The site on this target, an ACT domain-containing protein from Pseudomonadaceae, poses a problem of mixed chemistry. Its strands display hydrophobic side chains among acidic and other polar ones, so a binder has to cover the greasy surface without leaving polar groups buried and unpaired.

Target sequence: MLSLPTAPASRADHWHPRTAQLQACDMQFAIVAEAEADILGRLLAFFAQLQLVPHWLEVNRLGDDLLVQLRQPGLTPHRAEVIAQKMRSLVSVSSVELAHSPVP

The starting design is a helical minibinder of 72 residues: SEEERRRRIREVKLEGYQYLFRMNRAQSDEELFEIFEGMVRFMEENAKGDAELEELAVELVGAFKEIYARRQ

All structures and outcomes here come from computation, and none from experiment. Each trial is compared with the baseline, the best design up to that point.

## Trial 1: Position 59

Problem: Is there any binding penalty from E59->F?

Solution: None; the prediction is a large bonus. In helix 3, E59 rests against target L62, whereas F59 covers both N60 and L62. An aromatic ring probably suits the leucine better than a carboxylate does. Although binder L14 and F21 give up some contacts, this becomes the baseline.

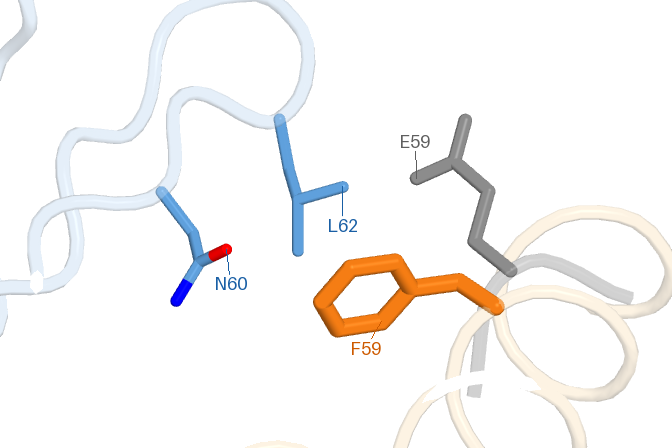
E59->F is shown beside target N60 and L62, with the old side chain gray, the new one orange and target residues blue. Dashes in these pictures mark polar contacts in a single prediction; the discussion ignores those that don't recur across predictions.

## Trial 2: Position 10

Problem: Does R10->Q tend to improve or spoil binding?

Solution: It is predicted to spoil it badly. R10, in helix 1, forms a salt bridge with target D65. The shorter, neutral glutamine finds no lasting partner and the binder shifts, suggesting that the charge pair helps position it.

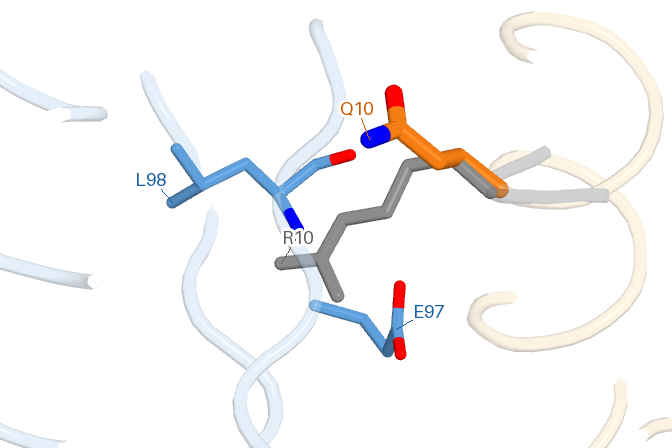
R10->Q is shown near target E97 and L98, with the old binder superimposed on the new pose.

## Trial 3: Position 21

Problem: Does F21->V favor binding or disfavor it?

Solution: It strongly disfavors it in the model. F21, in helix 1, lies across target A30, V32 and Q69. With valine, the binder cannot be placed reliably, perhaps because so small a side chain cannot span that patch.

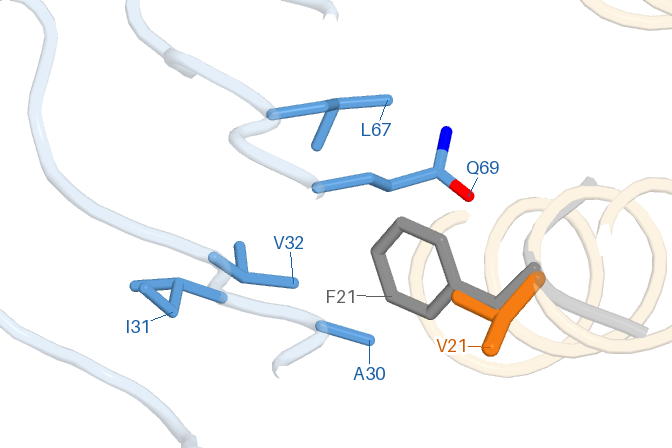
F21->V is overlaid on the earlier pose, beside target A30, I31, V32, L67 and Q69.

## Trial 4: Position 17

Problem: Does Y17->K improve complementarity at the interface?

Solution: No, predicted binding worsens sharply. Y17, in helix 1, nestles among target V32, L62, D65 and L67 and hydrogen-bonds to D65. Lysine could in principle pair with the aspartate, yet no dependable arrangement emerges, so the ring's packing probably matters.

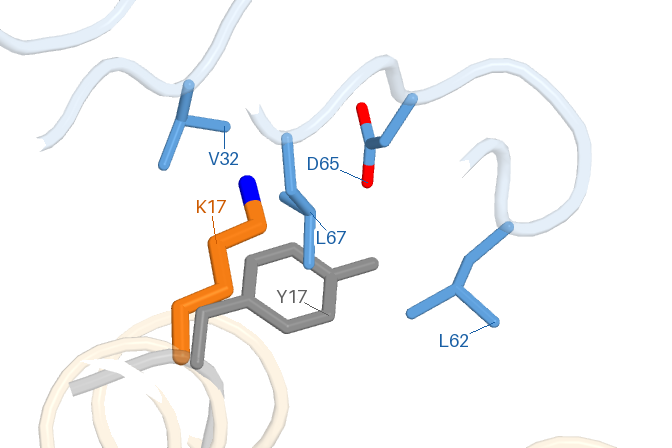
Y17->K is overlaid on the earlier pose, beside target V32, L62, D65 and L67.

## Trial 5: Position 21

Problem: Is the interaction likely to be reinforced by F21->T?

Solution: No, it is expected to be severely undermined. Without the ring over target A30, V32 and Q69, the binder's placement is again uncertain. Threonine resembles valine in shape, and its hydroxyl apparently cannot make up for the missing bulk.

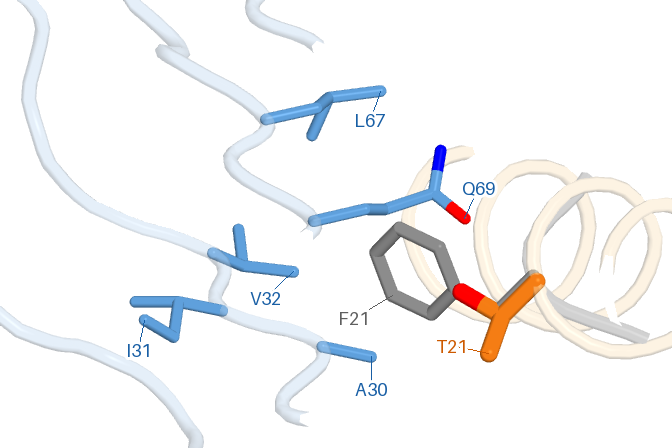
F21->T is overlaid on the earlier pose, beside target A30, I31, V32, L67 and Q69.

## Trial 6: Position 56

Problem: Does L56->V reduce how well the binder holds on?

Solution: No, the computed hold becomes firmer. In helix 3, L56 only grazes target L62, while V56 packs against it. Binder L14 regains target V32, and binder L20 and F59 reach target L67. The smaller side chain may let the helices settle closer. V56 joins F59 in the baseline.

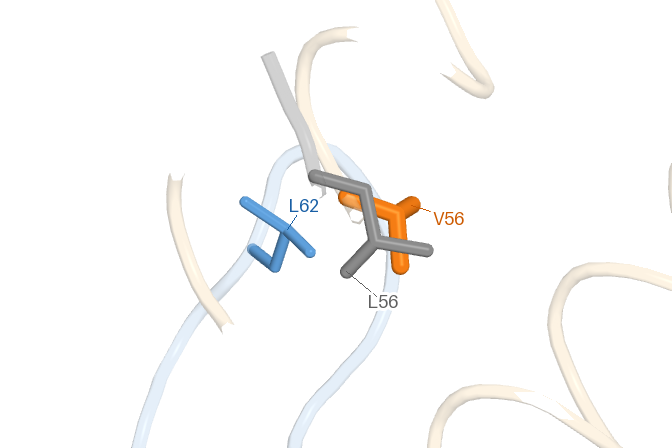
L56->V is shown beside target L62.

## Trial 7: Positions 14 and 55

Problem: Is there any binding penalty from L14->F + E55->Y?

Solution: Yes, a heavy one is predicted. Binder L14 (helix 1) touches target V32, and binder E55 (helix 3) touches target L62. The variant docks differently, with F14 on target Q28, A30, E97, L98 and A99, and Y55 lacking a stable partner. The added bulk may not fit the original arrangement, but neither replacement can be blamed alone.

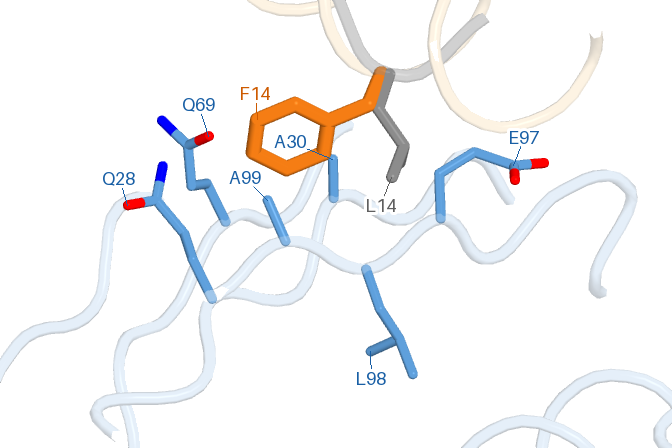
L14->F is shown near target Q28, A30, Q69, E97, L98 and A99, with the old binder superimposed on the new pose.

## Trial 8: Position 21

Problem: Would F21->H tend to improve binding or spoil it?

Solution: It spoils modelled binding considerably. H21 keeps target A30 but exchanges V32 and Q69 for Q28. The binder shifts, its L20 moves from target L67 to Q69, and its R70 loses a salt bridge to target E58. A smaller, more polar ring seems a poor substitute for phenylalanine.

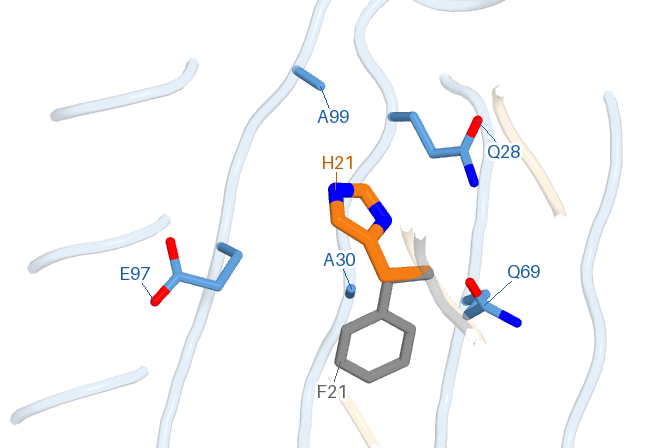
F21->H is shown near target Q28, A30, Q69, E97 and A99, with the old binder superimposed on the new pose.

## Trial 9: Position 27

Problem: Does Q27->V favor binding or disfavor it?

Solution: Neither, by prediction. Q27 sits in a binder loop and just brushes target P102, while valine makes no persistent contact. There seems little to lose here, and the baseline stands.

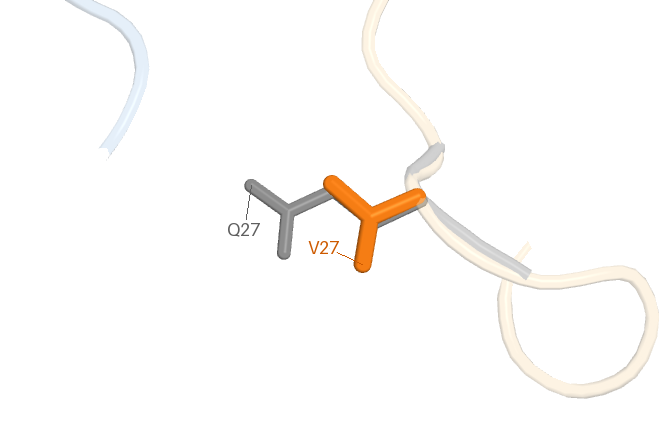
Q27->V is shown with the old binder superimposed on the new pose and no target residue near enough to draw.

## Trial 10: Position 24

Problem: Does N24->E improve complementarity with the target?

Solution: No, computed binding worsens. N24, in helix 1, touches target Q69 and hydrogen-bonds to it. E24 keeps the contact, loses the bond and brings a negative charge near target E58, whose salt bridge with binder R70 disappears. Repulsion between the acids plausibly contributes.

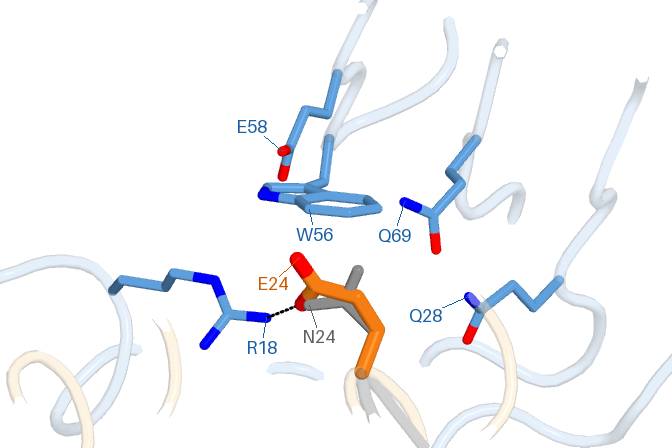
N24->E is shown near target R18, Q28, W56, E58 and Q69, with the old binder superimposed on the new pose.

## Trial 11: Position 58

Problem: Is V58->D likely to reinforce the interaction?

Solution: No, it is predicted to leave it much as it is. Neither side chain at this helix 3 position engages the target consistently, which may be why the new charge is tolerated. The baseline keeps valine.

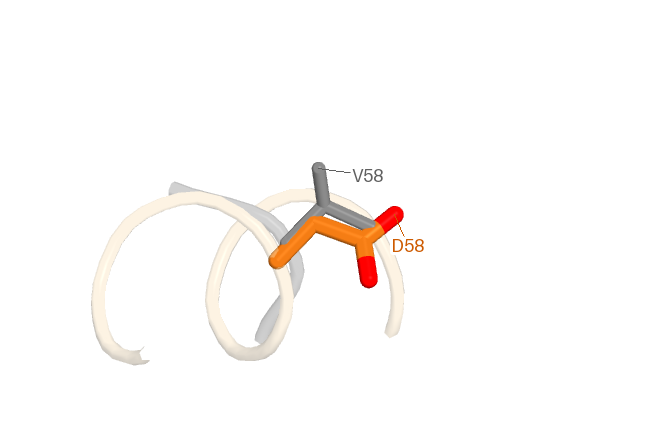
V58->D is shown with no target residue near enough to draw.

## Trial 12: Position 14

Problem: Does L14->I loosen the binder's hold?

Solution: No, the modelled hold is essentially unaffected. Leucine leans on target V32, whereas isoleucine merely skims S94 and S95. This particular contact with V32 therefore appears dispensable, though the baseline retains L14.

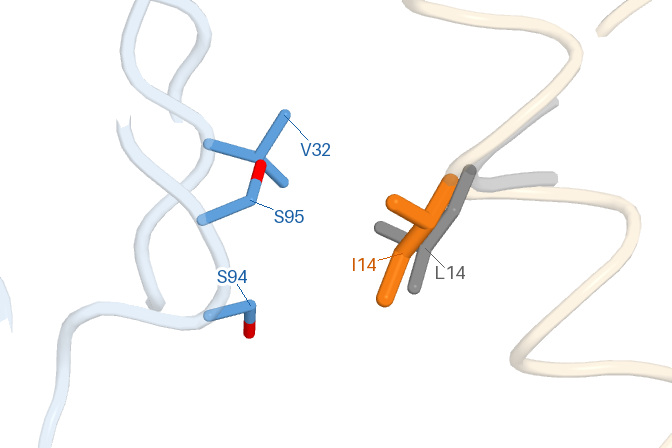
L14->I is shown beside target V32, S94 and S95.

## Trial 13: Positions 21 and 31

Problem: Does F21->M + E31->R carry a binding penalty?

Solution: Yes, a large predicted one. M21 still meets target A30 and Q69 but misses V32. Position 31, in helix 2, has no regular target partner before or after. Earlier trials make the lost ring the likelier cause, although this pair does not isolate it.

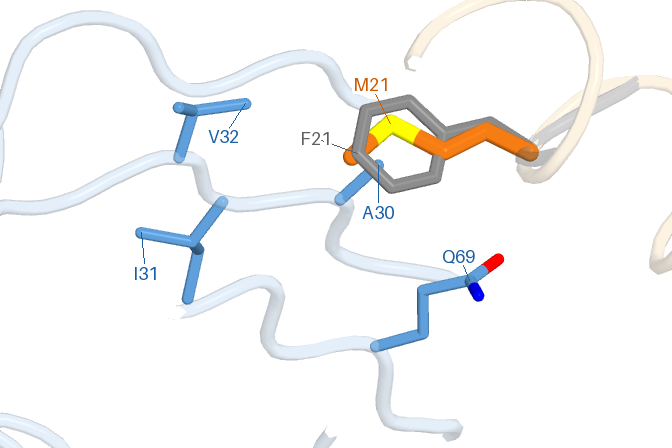
F21->M is shown near target A30, I31, V32 and Q69, with the old binder superimposed on the new pose.

## Trial 14: Position 70

Problem: Does R70->H tend to improve or spoil binding?

Solution: It seems to do neither in the model. R70, in helix 3, forms a salt bridge with target E58, and histidine makes no lasting contact. That bridge apparently contributes little, so its loss alone is unlikely to explain trial 10. The baseline is unchanged.

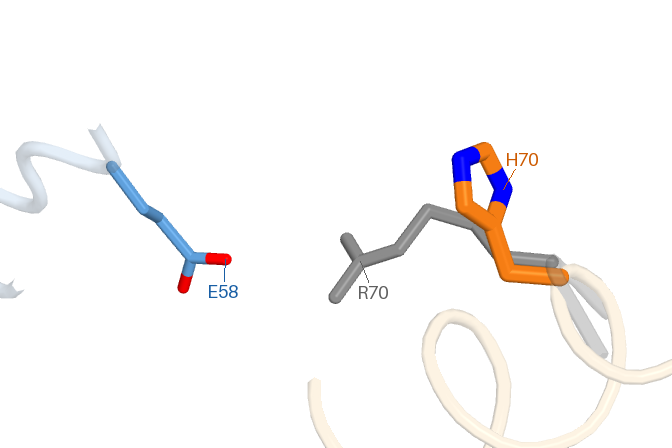
R70->H is shown beside target E58.

## Trial 15: Position 22

Problem: Is binding favored or disfavored by R22->I?

Solution: Predicted binding is strongly disfavored. Neither residue at this helix 1 position stays in touch with the target, yet the binder shifts. The contacts do not explain this result.

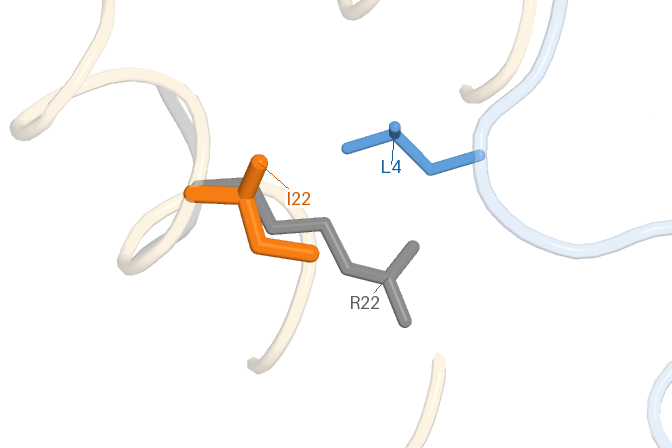
R22->I is shown near target L4, with the old binder superimposed on the new pose.

## Trial 16: Positions 10 and 24

Problem: Does R10->P + N24->H improve the fit at the interface?

Solution: No, computed binding is far worse. In the baseline, R10 bonds with target D65 and S94, and N24 with target Q69; the variant yields no trustworthy complex. Proline may distort helix 1 and histidine may fit poorly, but their effects cannot be separated.

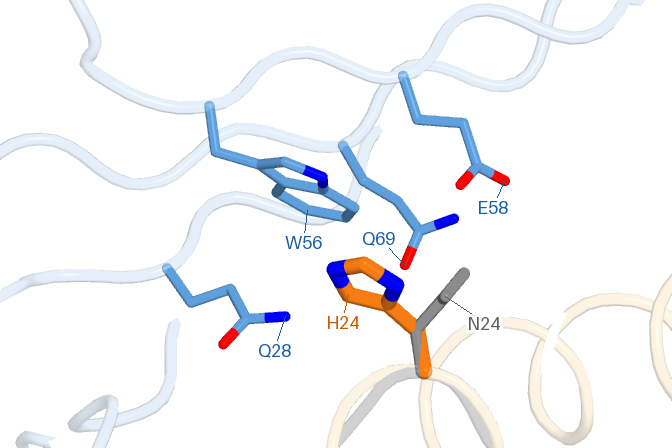
N24->H is overlaid on the earlier pose, beside target Q28, W56, E58 and Q69.

## Trial 17: Positions 24 and 59

Problem: Is the interaction likely to be reinforced by N24->F + F59->L?

Solution: No, it is expected to be greatly undermined. F24 lies against target E58, N60 and Q69 without asparagine's hydrogen bond. L59 keeps target L62 but loses N60 and L67. The binder shifts, parting its R10 from target D65 and S94 and its R25 from target Q28. New packing by binder L20 and F21 apparently cannot compensate, and either replacement could be responsible.

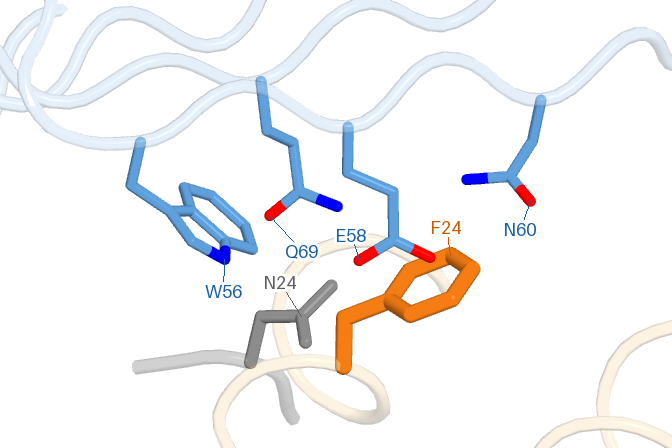
N24->F is shown beside target W56, E58, N60 and Q69.

## Trial 18: Position 27

Problem: Does Q27->E reduce the hold on the target?

Solution: No, the predicted hold stays about the same. Glutamate rests against target P102, which glutamine hardly reaches. Together with trial 9, this suggests that the loop contact matters little. Q27 stays in the baseline.

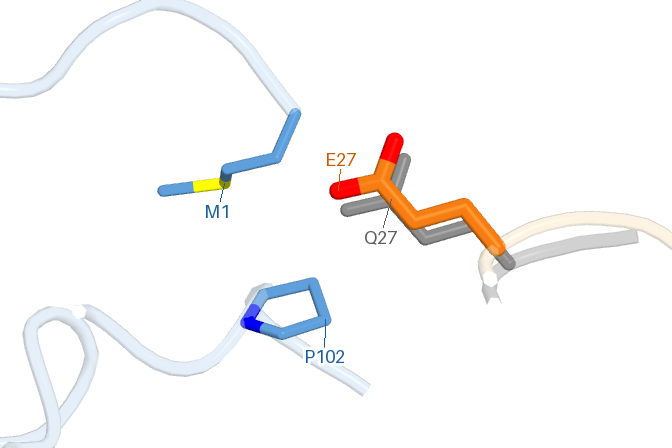
Q27->E is shown beside target M1 and P102.

## Trial 19: Positions 18 and 63

Problem: Is there any binding penalty from Q18->R + A63->M?

Solution: None; a bonus is predicted. In helix 1, Q18 only grazes target S95 and E97, whereas R18 packs against E97 and forms a salt bridge with it. In helix 3, M63 reaches target N60, where alanine has no firm contact. Binder L20 loses target L67. Either longer side chain may supply the gain, and both enter the baseline.

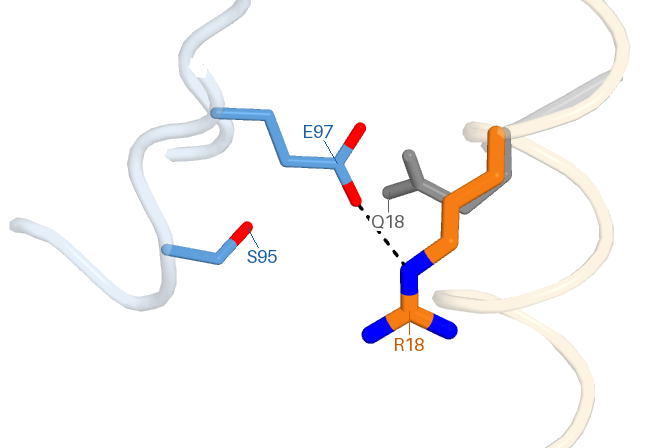
Q18->R is shown beside target S95 and E97.

## What the target wants

The best design overall carries Q18->R + L56->V + E59->F + A63->M. Its interface is modelled with confidence, and it is predicted to bind far better than the starting design.

Final sequence: SEEERRRRIREVKLEGYRYLFRMNRAQSDEELFEIFEGMVRFMEENAKGDAELEEVAVFLVGMFKEIYARRQ

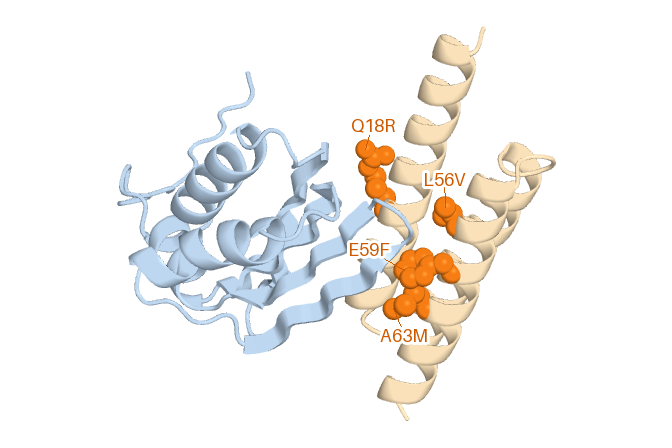
The whole final complex is shown with the target pale blue, the binder pale orange and side chains that differ from the start as orange spheres.

The predictions favor an aromatic core on the binder: Y17 against target V32, L62, D65 and L67, F21 over target A30, V32 and Q69, and F59 on target N60, L62 and L67. Nearby, the compact V56 does better than leucine.

Around that core, they favor polar groups matched to the target's own. The binder's small, neutral N24 hydrogen-bonds to target E58 and Q69 in the final model. A positive charge near target D65 also looks useful: R10 supplies it in earlier baselines and is worth keeping, although binder K13 makes that bridge in the final complex. Binder R18 and M63, reaching target E97 and N60, are supported only as a pair.

The predictions argue against smaller or more polar residues at binder position 21, lysine at 17, glutamate at 24, glutamine at 10 and, for unclear reasons, isoleucine at 22. The replacements tried at binder positions 27, 58 and 70, like isoleucine at 14, make little predicted difference.